# Editing a nanobody against a Kribbella VOC family protein

The target was a VOC family protein from Kribbella: MEDPSKTTPRAASEDLGMGRIVHVEIVAEDHDRAAKFYREVFAWEVTPAPVPDGYLLAATGPGEGIDGAIMSSRYQSQPTIAWIEVDDLQATLEGARAAGGTPIGEIQDLPGVGRLSYLRDTEGVLVGLRQA

The starting nanobody, numbered sequentially along its chain, was: QVQLQESGGGLVQAGGSLRLSCAGSGRIDDDYTMAWFRQAPGKEREFVSSIFWGNGRTVYRDSVKGRFTIARDNAANAVYLQMNSLKPEDTAVYYCAAIIGPYLPHYWGQGTQVTVSS

Backbone model:
């Protein structure tokens, strides 16, 4: 049996120490019209995601930065959603609750992407969380 | 865990009406969007209409605007799709879904068949 200290859950601060934005979603009334704008102005490569219609993946360019998505307001009314990658999703949700946030829904496991969840921060802003 | 069950499908003449129901069991968070999708033979599943569970805002695909009405009843834990002026092109299996994330509907019903004869 491994040492109990090795199996001890990581400290809350350690589990919450890494939280980088890795994906950003832009919500649009007409996602195809929005995709045209971003392609023309910023040369984004925008392609359909392998999910129900109305979600477009956006490759925003080579080099530093992050990629994102453009999606239909049929699924979401918040104009922009940031996705934060974390080391331990369960611990992050517990820490978020203790800090005044509200975890939303259940943790979902999406093959090829990771474990996903949502929370509302103290200001009511919806944020996505991913554990790779 | 949310479970969804559709009902109300059937055979109807063109120009007629049907009302679909989607009963949820289990708590539906205010942050969920409830939606109807449909899939005709040989076609991909497509969005029909959605309603935000918390605030009731609705969205419709263009081809059904003015003919279909989505509604919610939070107390009954249910969503409805009133379909008027039905056309043969509306023939499909209709699915209810609960969506909170952008990649996949989190929960799906089993589907209910709607057949519109000319």
């Amino acid at each position: 049996m491994e040492d109990p200290s090795k199996t001890t859950p990581r400290a809350a601060s350690e589990d919450l120490g890494m939280g980088r934005i890795v994906h950003v979603e832009i919500v649009a009334e007409d996602h195809d019209r929005a995709a045209k704008f971003y392609r023309e102005v910023f040369a984004w490569e925008v392609t359909p995601a392998p999910v129900p219609d109305g979600y477009l993946l956006a490759a925003t360019g080579p080099g530093e930065g992050i990629d994102g998505a453009i999606m239909s307001s049929r699924y979401q009314s918040q104009p922009t959603i940031a996705w934060i990658e974390v080391d331990d999703l369960q611990a992050t949700l517990e820490g978020a609750r203790a800090a005044g946030g509200t975890p939303i829904g259940e943790i979902q496991d999406l093959p090829g992407v990771g474990r996903l969840s949502y929370l509302r921060d103290t200001e009511g802003v919806l944020v996505g969380l991913r554990q790779a | 865990q949310v479970q969804l069950q559709e009902s109300g499908g059937g055979l109807v003449q063109a120009g007629g009406s049907l009302r679909l129901s989607c009963a949820g069991s289990g708590r539906i968070d205010d942050d969920y969007t409830m939606a109807w999708f449909r899939q005709a033979p040989g076609k991909e599943r497509e969005f029909v209409s959605s309603i935000f569970w918390g605030n009731g805002r609705t969205v419709y695909r263009d081809s059904v605007k003015g003919r279909f009405t989505i509604a919610r009843d939070n107390a009954a834990n249910a969503v409805y799709l009133q379909m008027n002026s039905l056309k043969p092109e509306d023939t499909a299996v209709y699915y209810c879904a609960a969506i909170i994330g952008p990649y996949l509907p989190h929960y799906w019903g089993q589907g209910t068949q709607v057949t519109v004869s000319s």

All structures and effects described here were computed, not measured in experiments.

## D29Y+P102D

In the binder's CDR1 loop, Asp29 hydrogen-bonded to the backbone of target Gly105, while Pro102 in CDR3 rested against target Tyr55 and Met71. Replacing them with tyrosine and aspartate was expected to leave affinity about unchanged, so the starting design was retained. Tyr29 lay against target Ile104 and Gly105, and Asp102 against target Tyr55 and Tyr75. The new contacts may simply have offset those lost.

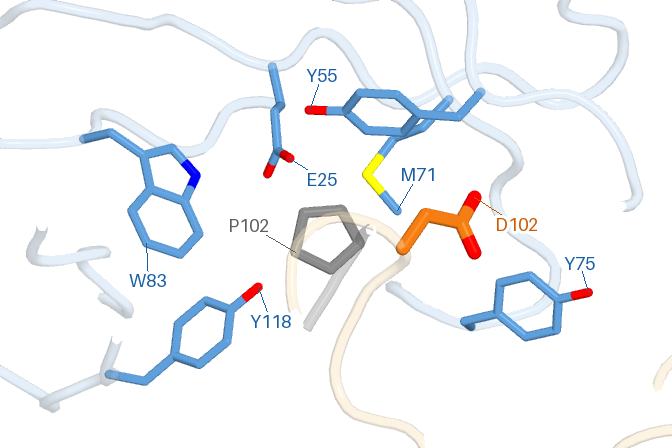
P102D near target Tyr55, Met71 and Tyr75, with the old side chain gray, the new one orange and target residues blue. Dashes in these pictures mark polar contacts in a single prediction; the text follows the consensus of the predictions, so the two can differ.

## F52G

Binder Phe52 in CDR2 lay across target Tyr75, Gln76 and Ser77. With glycine in its place, the candidate was expected to be a stronger binder and became the best design so far. Gly52 made no lasting contact, but the nanobody shifted. Its Asp29 gained a salt bridge to target Arg120, and its Asp31 a backbone hydrogen bond to target Gln76. Removing a nonpolar ring from this largely polar loop may have allowed a better fit.

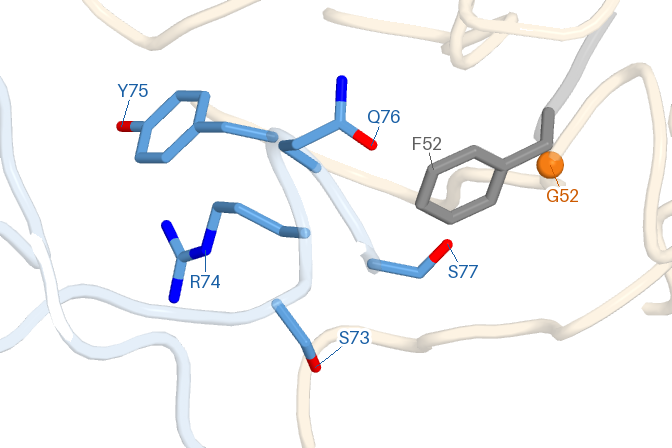
F52G beside target Tyr75, Gln76 and Ser77.

## D31V

Asp31 in CDR1 formed a salt bridge with target Arg120, besides contacting target Gln76 and Leu126. Valine here was expected to reduce affinity greatly. It kept the latter contacts but could not pair with the arginine, which suggested that the position needed a polar side chain. Binder Tyr103 also lost its hydrogen bond to target Glu25.

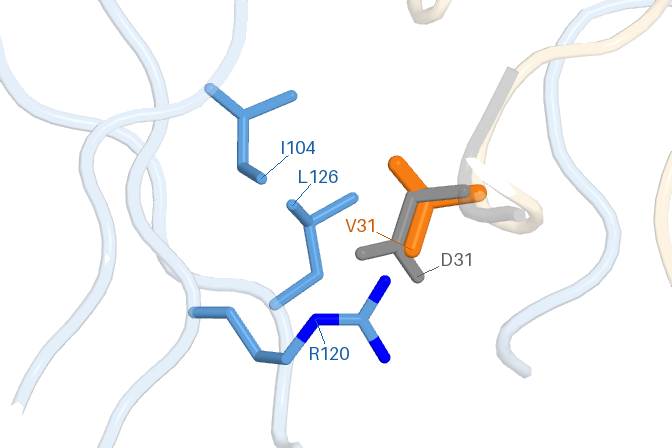
D31V near target Ile104, Arg120 and Leu126.

## R57E+Y103F

Arg57 in CDR2 hydrogen-bonded to target Ser73. Tyr103 in CDR3 bonded to target Glu25 amid target Tyr55, Trp83, Leu110 and Leu116. The candidate with glutamate and phenylalanine was expected to be a weaker binder. Glu57 made no stable contact, and Phe103 kept much of the packing but lacked the hydroxyl for Glu25. Either missing hydrogen bond could have mattered.

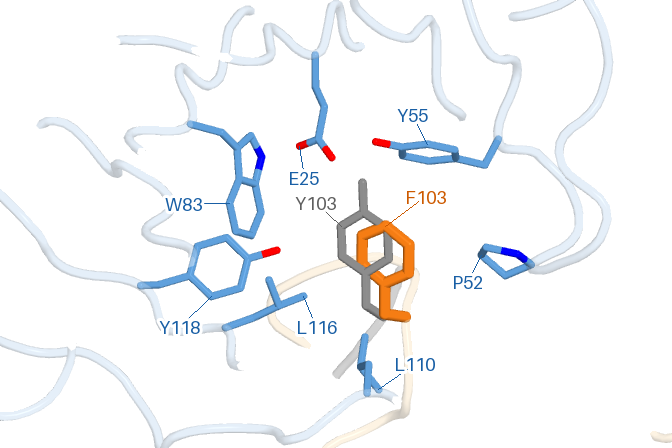
Y103F among target Glu25, Tyr55, Trp83, Leu110 and Leu116.

## I99F+P102L

Both edits enlarged CDR3 residues: Ile99 touched target Tyr75, and Pro102 nestled among target Pro52, Tyr55, Met71 and Tyr75. A large drop in affinity was expected. Phe99 and Leu102 kept most of those contacts, but the salt bridge from binder Asp29 to target Arg120 disappeared. Extra bulk around Tyr75 may have disturbed how the loops sat.

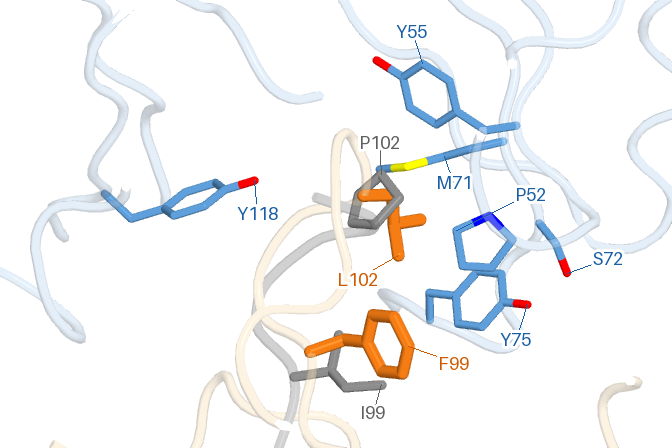
I99F+P102L near target Pro52, Tyr55, Met71 and Tyr75.

## Y32S+I100G

Tyr32 in CDR1 only grazed target Ile104 and Gly105. Ile100 in CDR3 pressed against target Ile104 and Tyr118 and made a backbone hydrogen bond to target Gln76. Shrinking them to serine and glycine was expected to give a much weaker binder. No reliable binding arrangement emerged, so new contacts could not be assigned. Lost packing or looser loops were plausible causes.

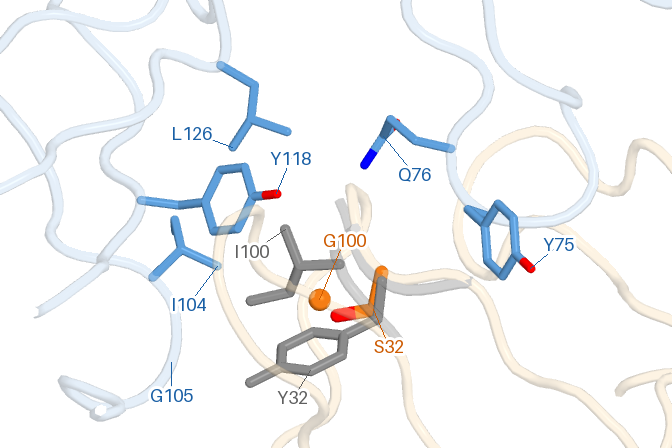
Y32S+I100G, laid onto the earlier design's pose, near target Gln76, Ile104 and Tyr118.

## I100Y+G101D

Binder Ile100, against target Ile104 and Tyr118, became tyrosine, and its neighbor Gly101, which brushed target Tyr75 and Tyr118, became aspartate. Together the edits were expected to reduce affinity sharply. Tyr100 hydrogen-bonded to the backbone of target Gly105, and Asp101 to target Tyr118, but the aspartate also approached target Glu25. Charge repulsion, added bulk or both probably outweighed the new bonds.

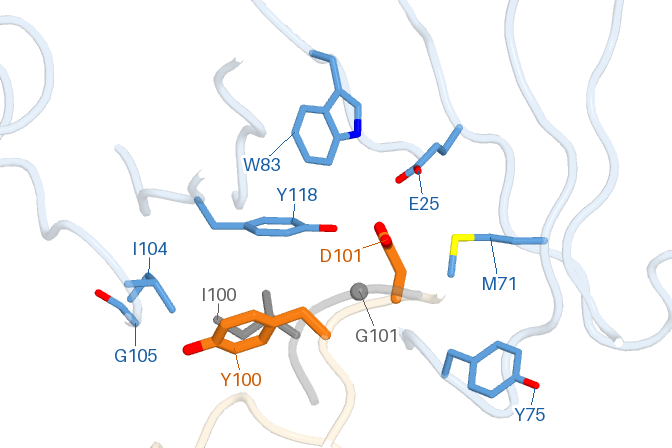
I100Y+G101D near target Glu25, Ile104, Gly105 and Tyr118.

## I100F

This edit changed only binder Ile100, putting an aromatic ring where a branched chain had met target Ile104 and Tyr118. The candidate was expected to be a far weaker binder. Phe100 reached the same pair, but the nanobody moved, losing backbone hydrogen bonds to target Gln76 and the salt bridge from its Asp29. Hydrophobicity apparently could not compensate for an unsuitable shape.

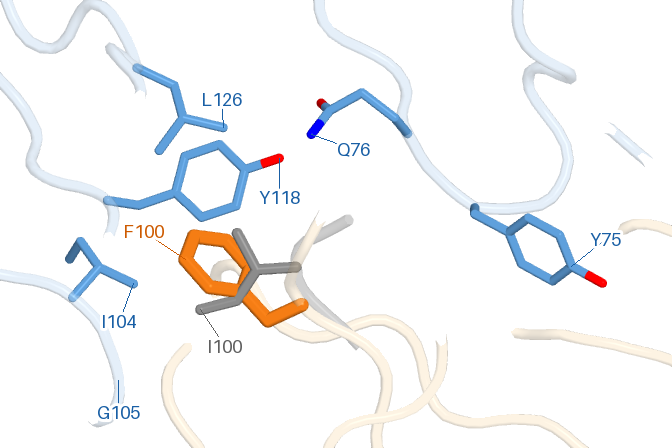
I100F near target Gln76, Ile104 and Tyr118.

## D31I+Y107F

Binder Asp31 paired with target Arg120, whereas Tyr107 in CDR3 only skimmed target Gly105 and Glu106. With isoleucine and phenylalanine there, affinity was expected to fall steeply. Ile31 still touched target Gln76 and Leu126 but lost the salt bridge, and Phe107 had no regular partner. The resemblance to D31V pointed toward position 31, although Y107F was not tested separately.

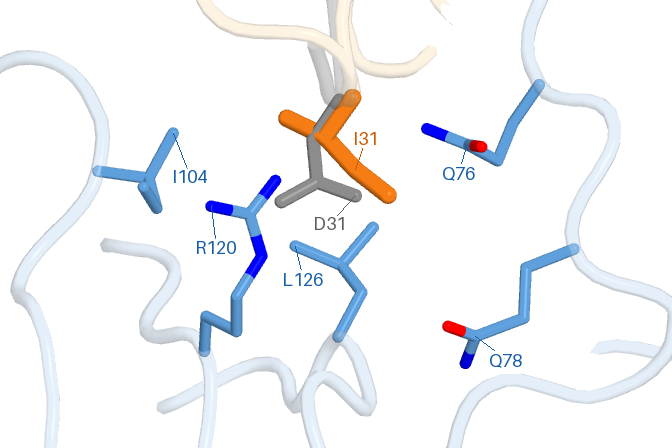
D31I near target Gln76, Arg120 and Leu126.

## P102A+H106Y

In CDR3, Pro102 contacted target Pro52, Tyr55, Met71 and Tyr75, while His106 had no consistent contact. Substituting alanine and tyrosine was expected to reduce affinity. Ala102 kept only the target tyrosines, and Tyr106 reached target Pro52. CDR1 also lost polar links to target Arg120 and Gln76, which may have cost more than the new packing supplied.

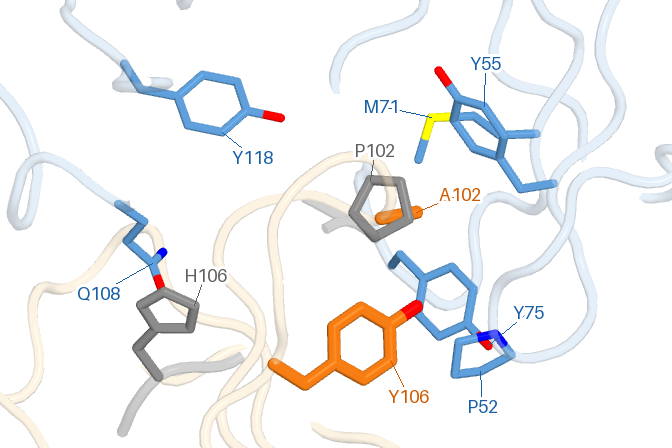
P102A+H106Y near target Pro52, Tyr55, Met71 and Tyr75.

## Y32D+R57K

Binder Tyr32, lightly touching target Ile104 and Gly105, became aspartate, and binder Arg57, bonded to target Ser73, became lysine. This candidate was expected to be a much weaker binder and could not be placed reliably on the target. The modest original contacts did not explain so large an effect. Tyr32 may have supported the binder's own loops.

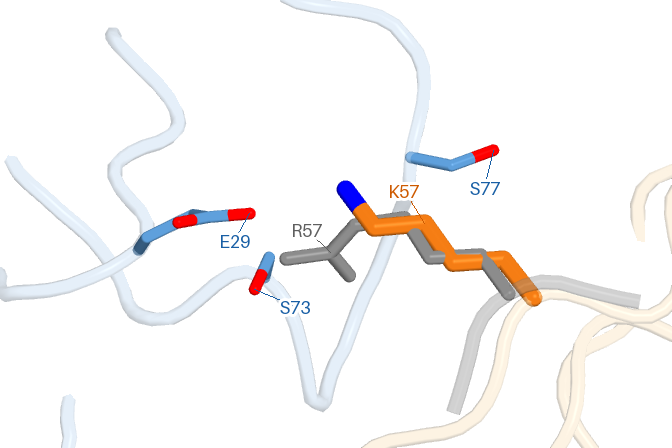
R57K near target Glu29, Ser73 and Ser77.

## Y32H+P102S

Histidine replaced binder Tyr32 at the edge of target Ile104 and Gly105, and serine replaced binder Pro102 in the patch around target Tyr55 and Met71. The pair was expected to reduce affinity greatly. His32 held no contact, while Ser102 hydrogen-bonded to target Glu25 and Tyr118 but left target Pro52 and Tyr75. The new bonds seemingly did not repay the loss of packing, of Tyr32 or of the binder's Asp29 salt bridge.

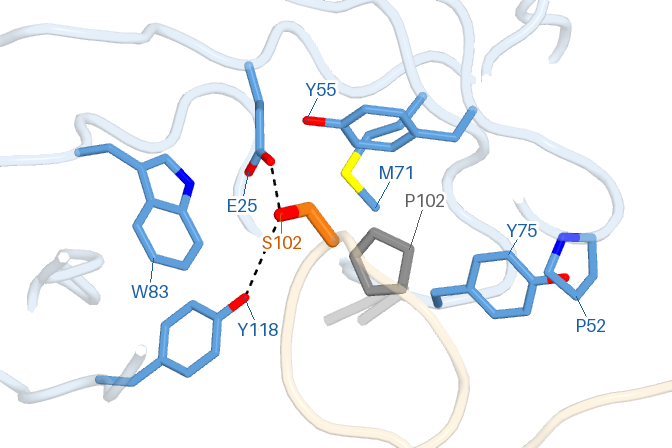
P102S near target Glu25, Tyr55, Met71 and Tyr118.

## G52H+L104N

Gly52 in CDR2 had no persistent target partner, and Leu104 in CDR3 lay against target Gln108, Leu116 and Tyr118. Introducing histidine and asparagine was expected to enhance affinity, and this candidate became the best design so far. His52 hydrogen-bonded to target Gln76 and Ser77, while Asn104 made a backbone hydrogen bond to target Gln108. A polar ring plausibly suited the target loop better than the original phenylalanine had, but neither edit could be credited alone.

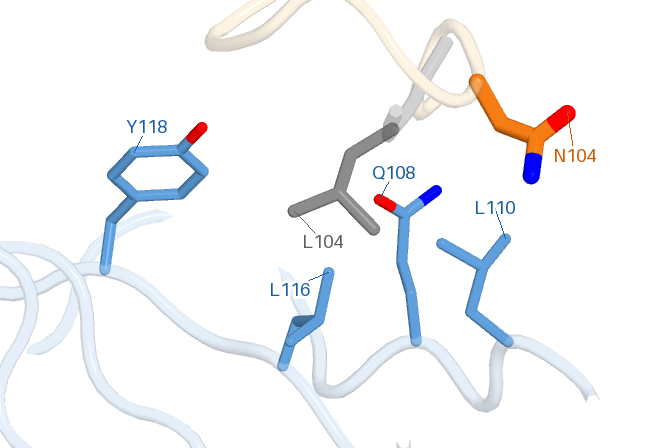
L104N near target Gln108, Leu110, Leu116 and Tyr118.

## P102A

Binder Pro102 still sat among target Pro52, Tyr55, Met71 and Tyr75. Changing it alone to alanine was expected to yield a weaker binder. Ala102 preserved those contacts, so local packing did not explain the result. Binder Asp31 and His52 both lost hydrogen bonds to target Gln76, suggesting an indirect effect that depended on the surrounding sequence.

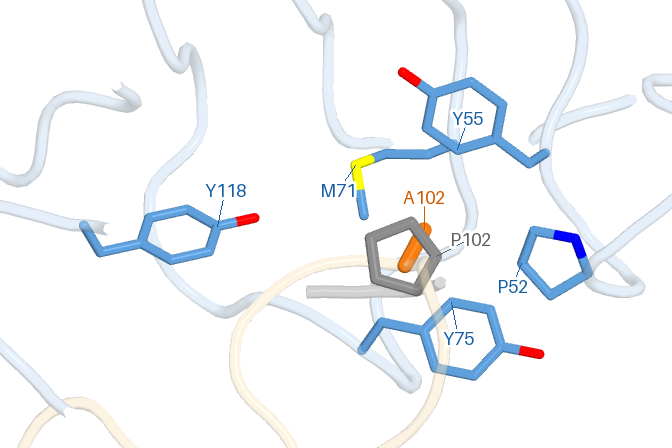
P102A among target Pro52, Tyr55, Met71 and Tyr75.

## Y103V

In the best design so far, binder Tyr103 leaned on target Tyr55, Leu110 and Leu116. Little change in affinity was expected from valine, and the edit was not kept. The shorter Val103 only just reached these residues, implying that the ring's packing contributed little in this design.

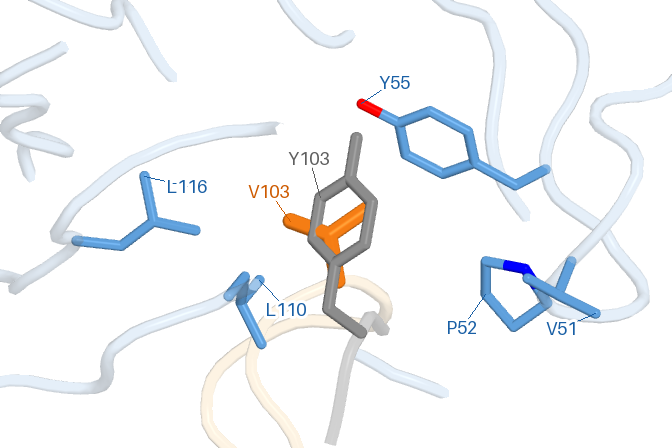
Y103V near target Pro52, Tyr55, Leu110 and Leu116.

## P105D

Pro105 in CDR3 made only glancing contact with target Gln108. The aspartate candidate was expected to bind about equally well and was set aside. Asp105 gained a backbone hydrogen bond to Gln108, and binder Tyr107 bonded to target Glu106. Such bonds may have gained little over bonds to water.

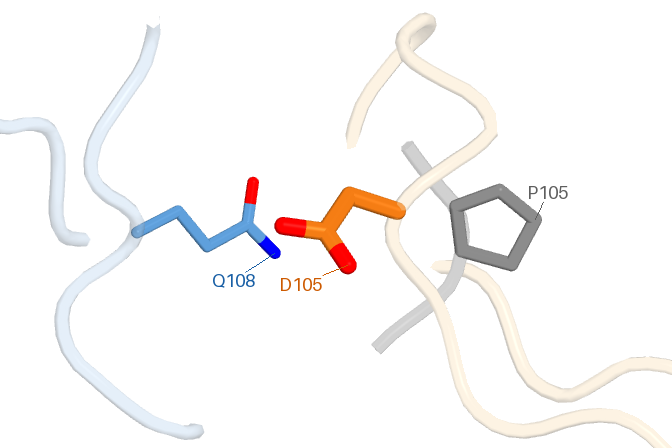
P105D beside target Gln108.

## G101D

Binder Gly101 lay just within reach of target Tyr75 and Tyr118. Aspartate, now introduced alone, was expected to reduce affinity severely. Asp101 contacted Tyr118 but again sat near target Glu25, and polar links to target Gln76 and Arg120 were lost. Repulsion between the carboxylates was the likely cause, perhaps compounded by crowding.

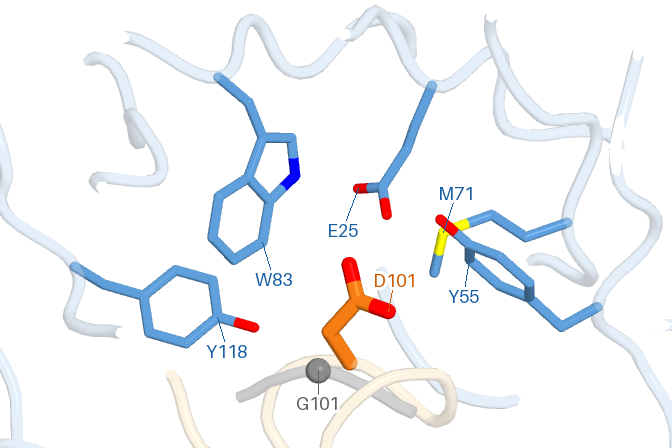
G101D near target Glu25, Trp83 and Tyr118.

## D31N+P102A

Binder Asp31, salt-bridged to target Arg120, became asparagine, and binder Pro102, against target Pro52, Tyr55, Met71 and Tyr75, became alanine. The candidate was expected to be a stronger binder and became the best design so far. Asn31 hydrogen-bonded to target Arg120, kept the backbone bond to target Gln76 and added contact with target Ile104. Ala102 retained proline's partners. Because P102A alone had been unfavorable, the benefit probably came from D31N, by itself or in cooperation with alanine.

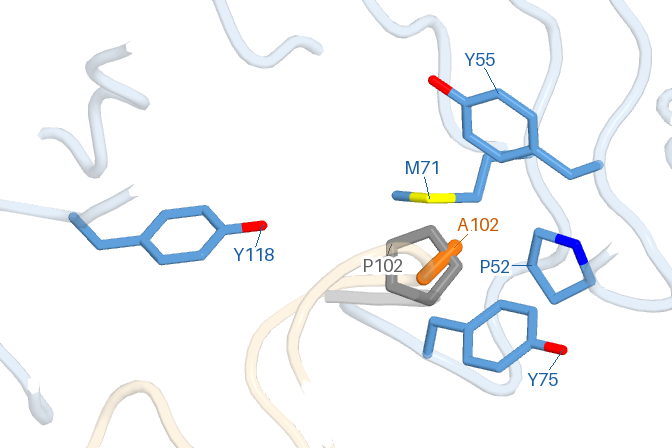
P102A near target Pro52, Tyr55, Met71, Tyr75 and Tyr118.

## D31N+F52H+P102A+L104N

The best design overall carried these four edits, with position 52 having passed through glycine. It was expected to be a far stronger binder than the start, and its interface was predicted with confidence.

Its sequence was: QVQLQESGGGLVQAGGSLRLSCAGSGRIDDNYTMAWFRQAPGKEREFVSSIHWGNGRTVYRDSVKGRFTIARDNAANAVYLQMNSLKPEDTAVYYCAAIIGAYNPHYWGQGTQVTVSS

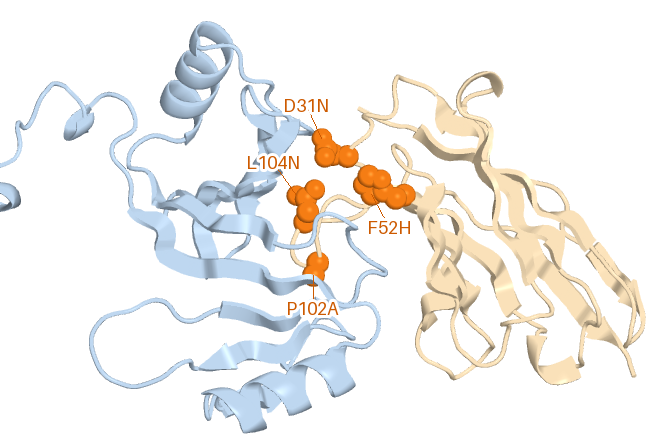
The final complex, with the target pale blue, the binder pale orange and side chains differing from the start as orange spheres.

## What the predictions favored

The predictions favored polar partners for target Arg120, Gln76 and Ser77. Binder Asp29 and Asn31 engaged the arginine, and position 31 apparently needed hydrogen bonding more than charge. At binder position 52, glycine was preferred to phenylalanine, and histidine did better still when paired with Asn104. Binder Thr33, Phe47, Ser50, Val59 and Ile99 held the target loop from Ser73 to Tyr75, though none was edited alone.

In CDR3, compact residues were favored: isoleucine at 100 against target Ile104 and Tyr118, glycine at 101, and proline or, alongside Asn31, alanine at 102 against target Tyr55 and Met71. Binder positions 103 and 105 were more tolerant.

The predictions argued against hydrophobic residues at binder position 31, aromatic rings at 100 and a negative charge at 101, near target Glu25. Enlarging positions 99 and 102 together also fared very poorly, as did every candidate that replaced Tyr32, although each of those carried a second edit.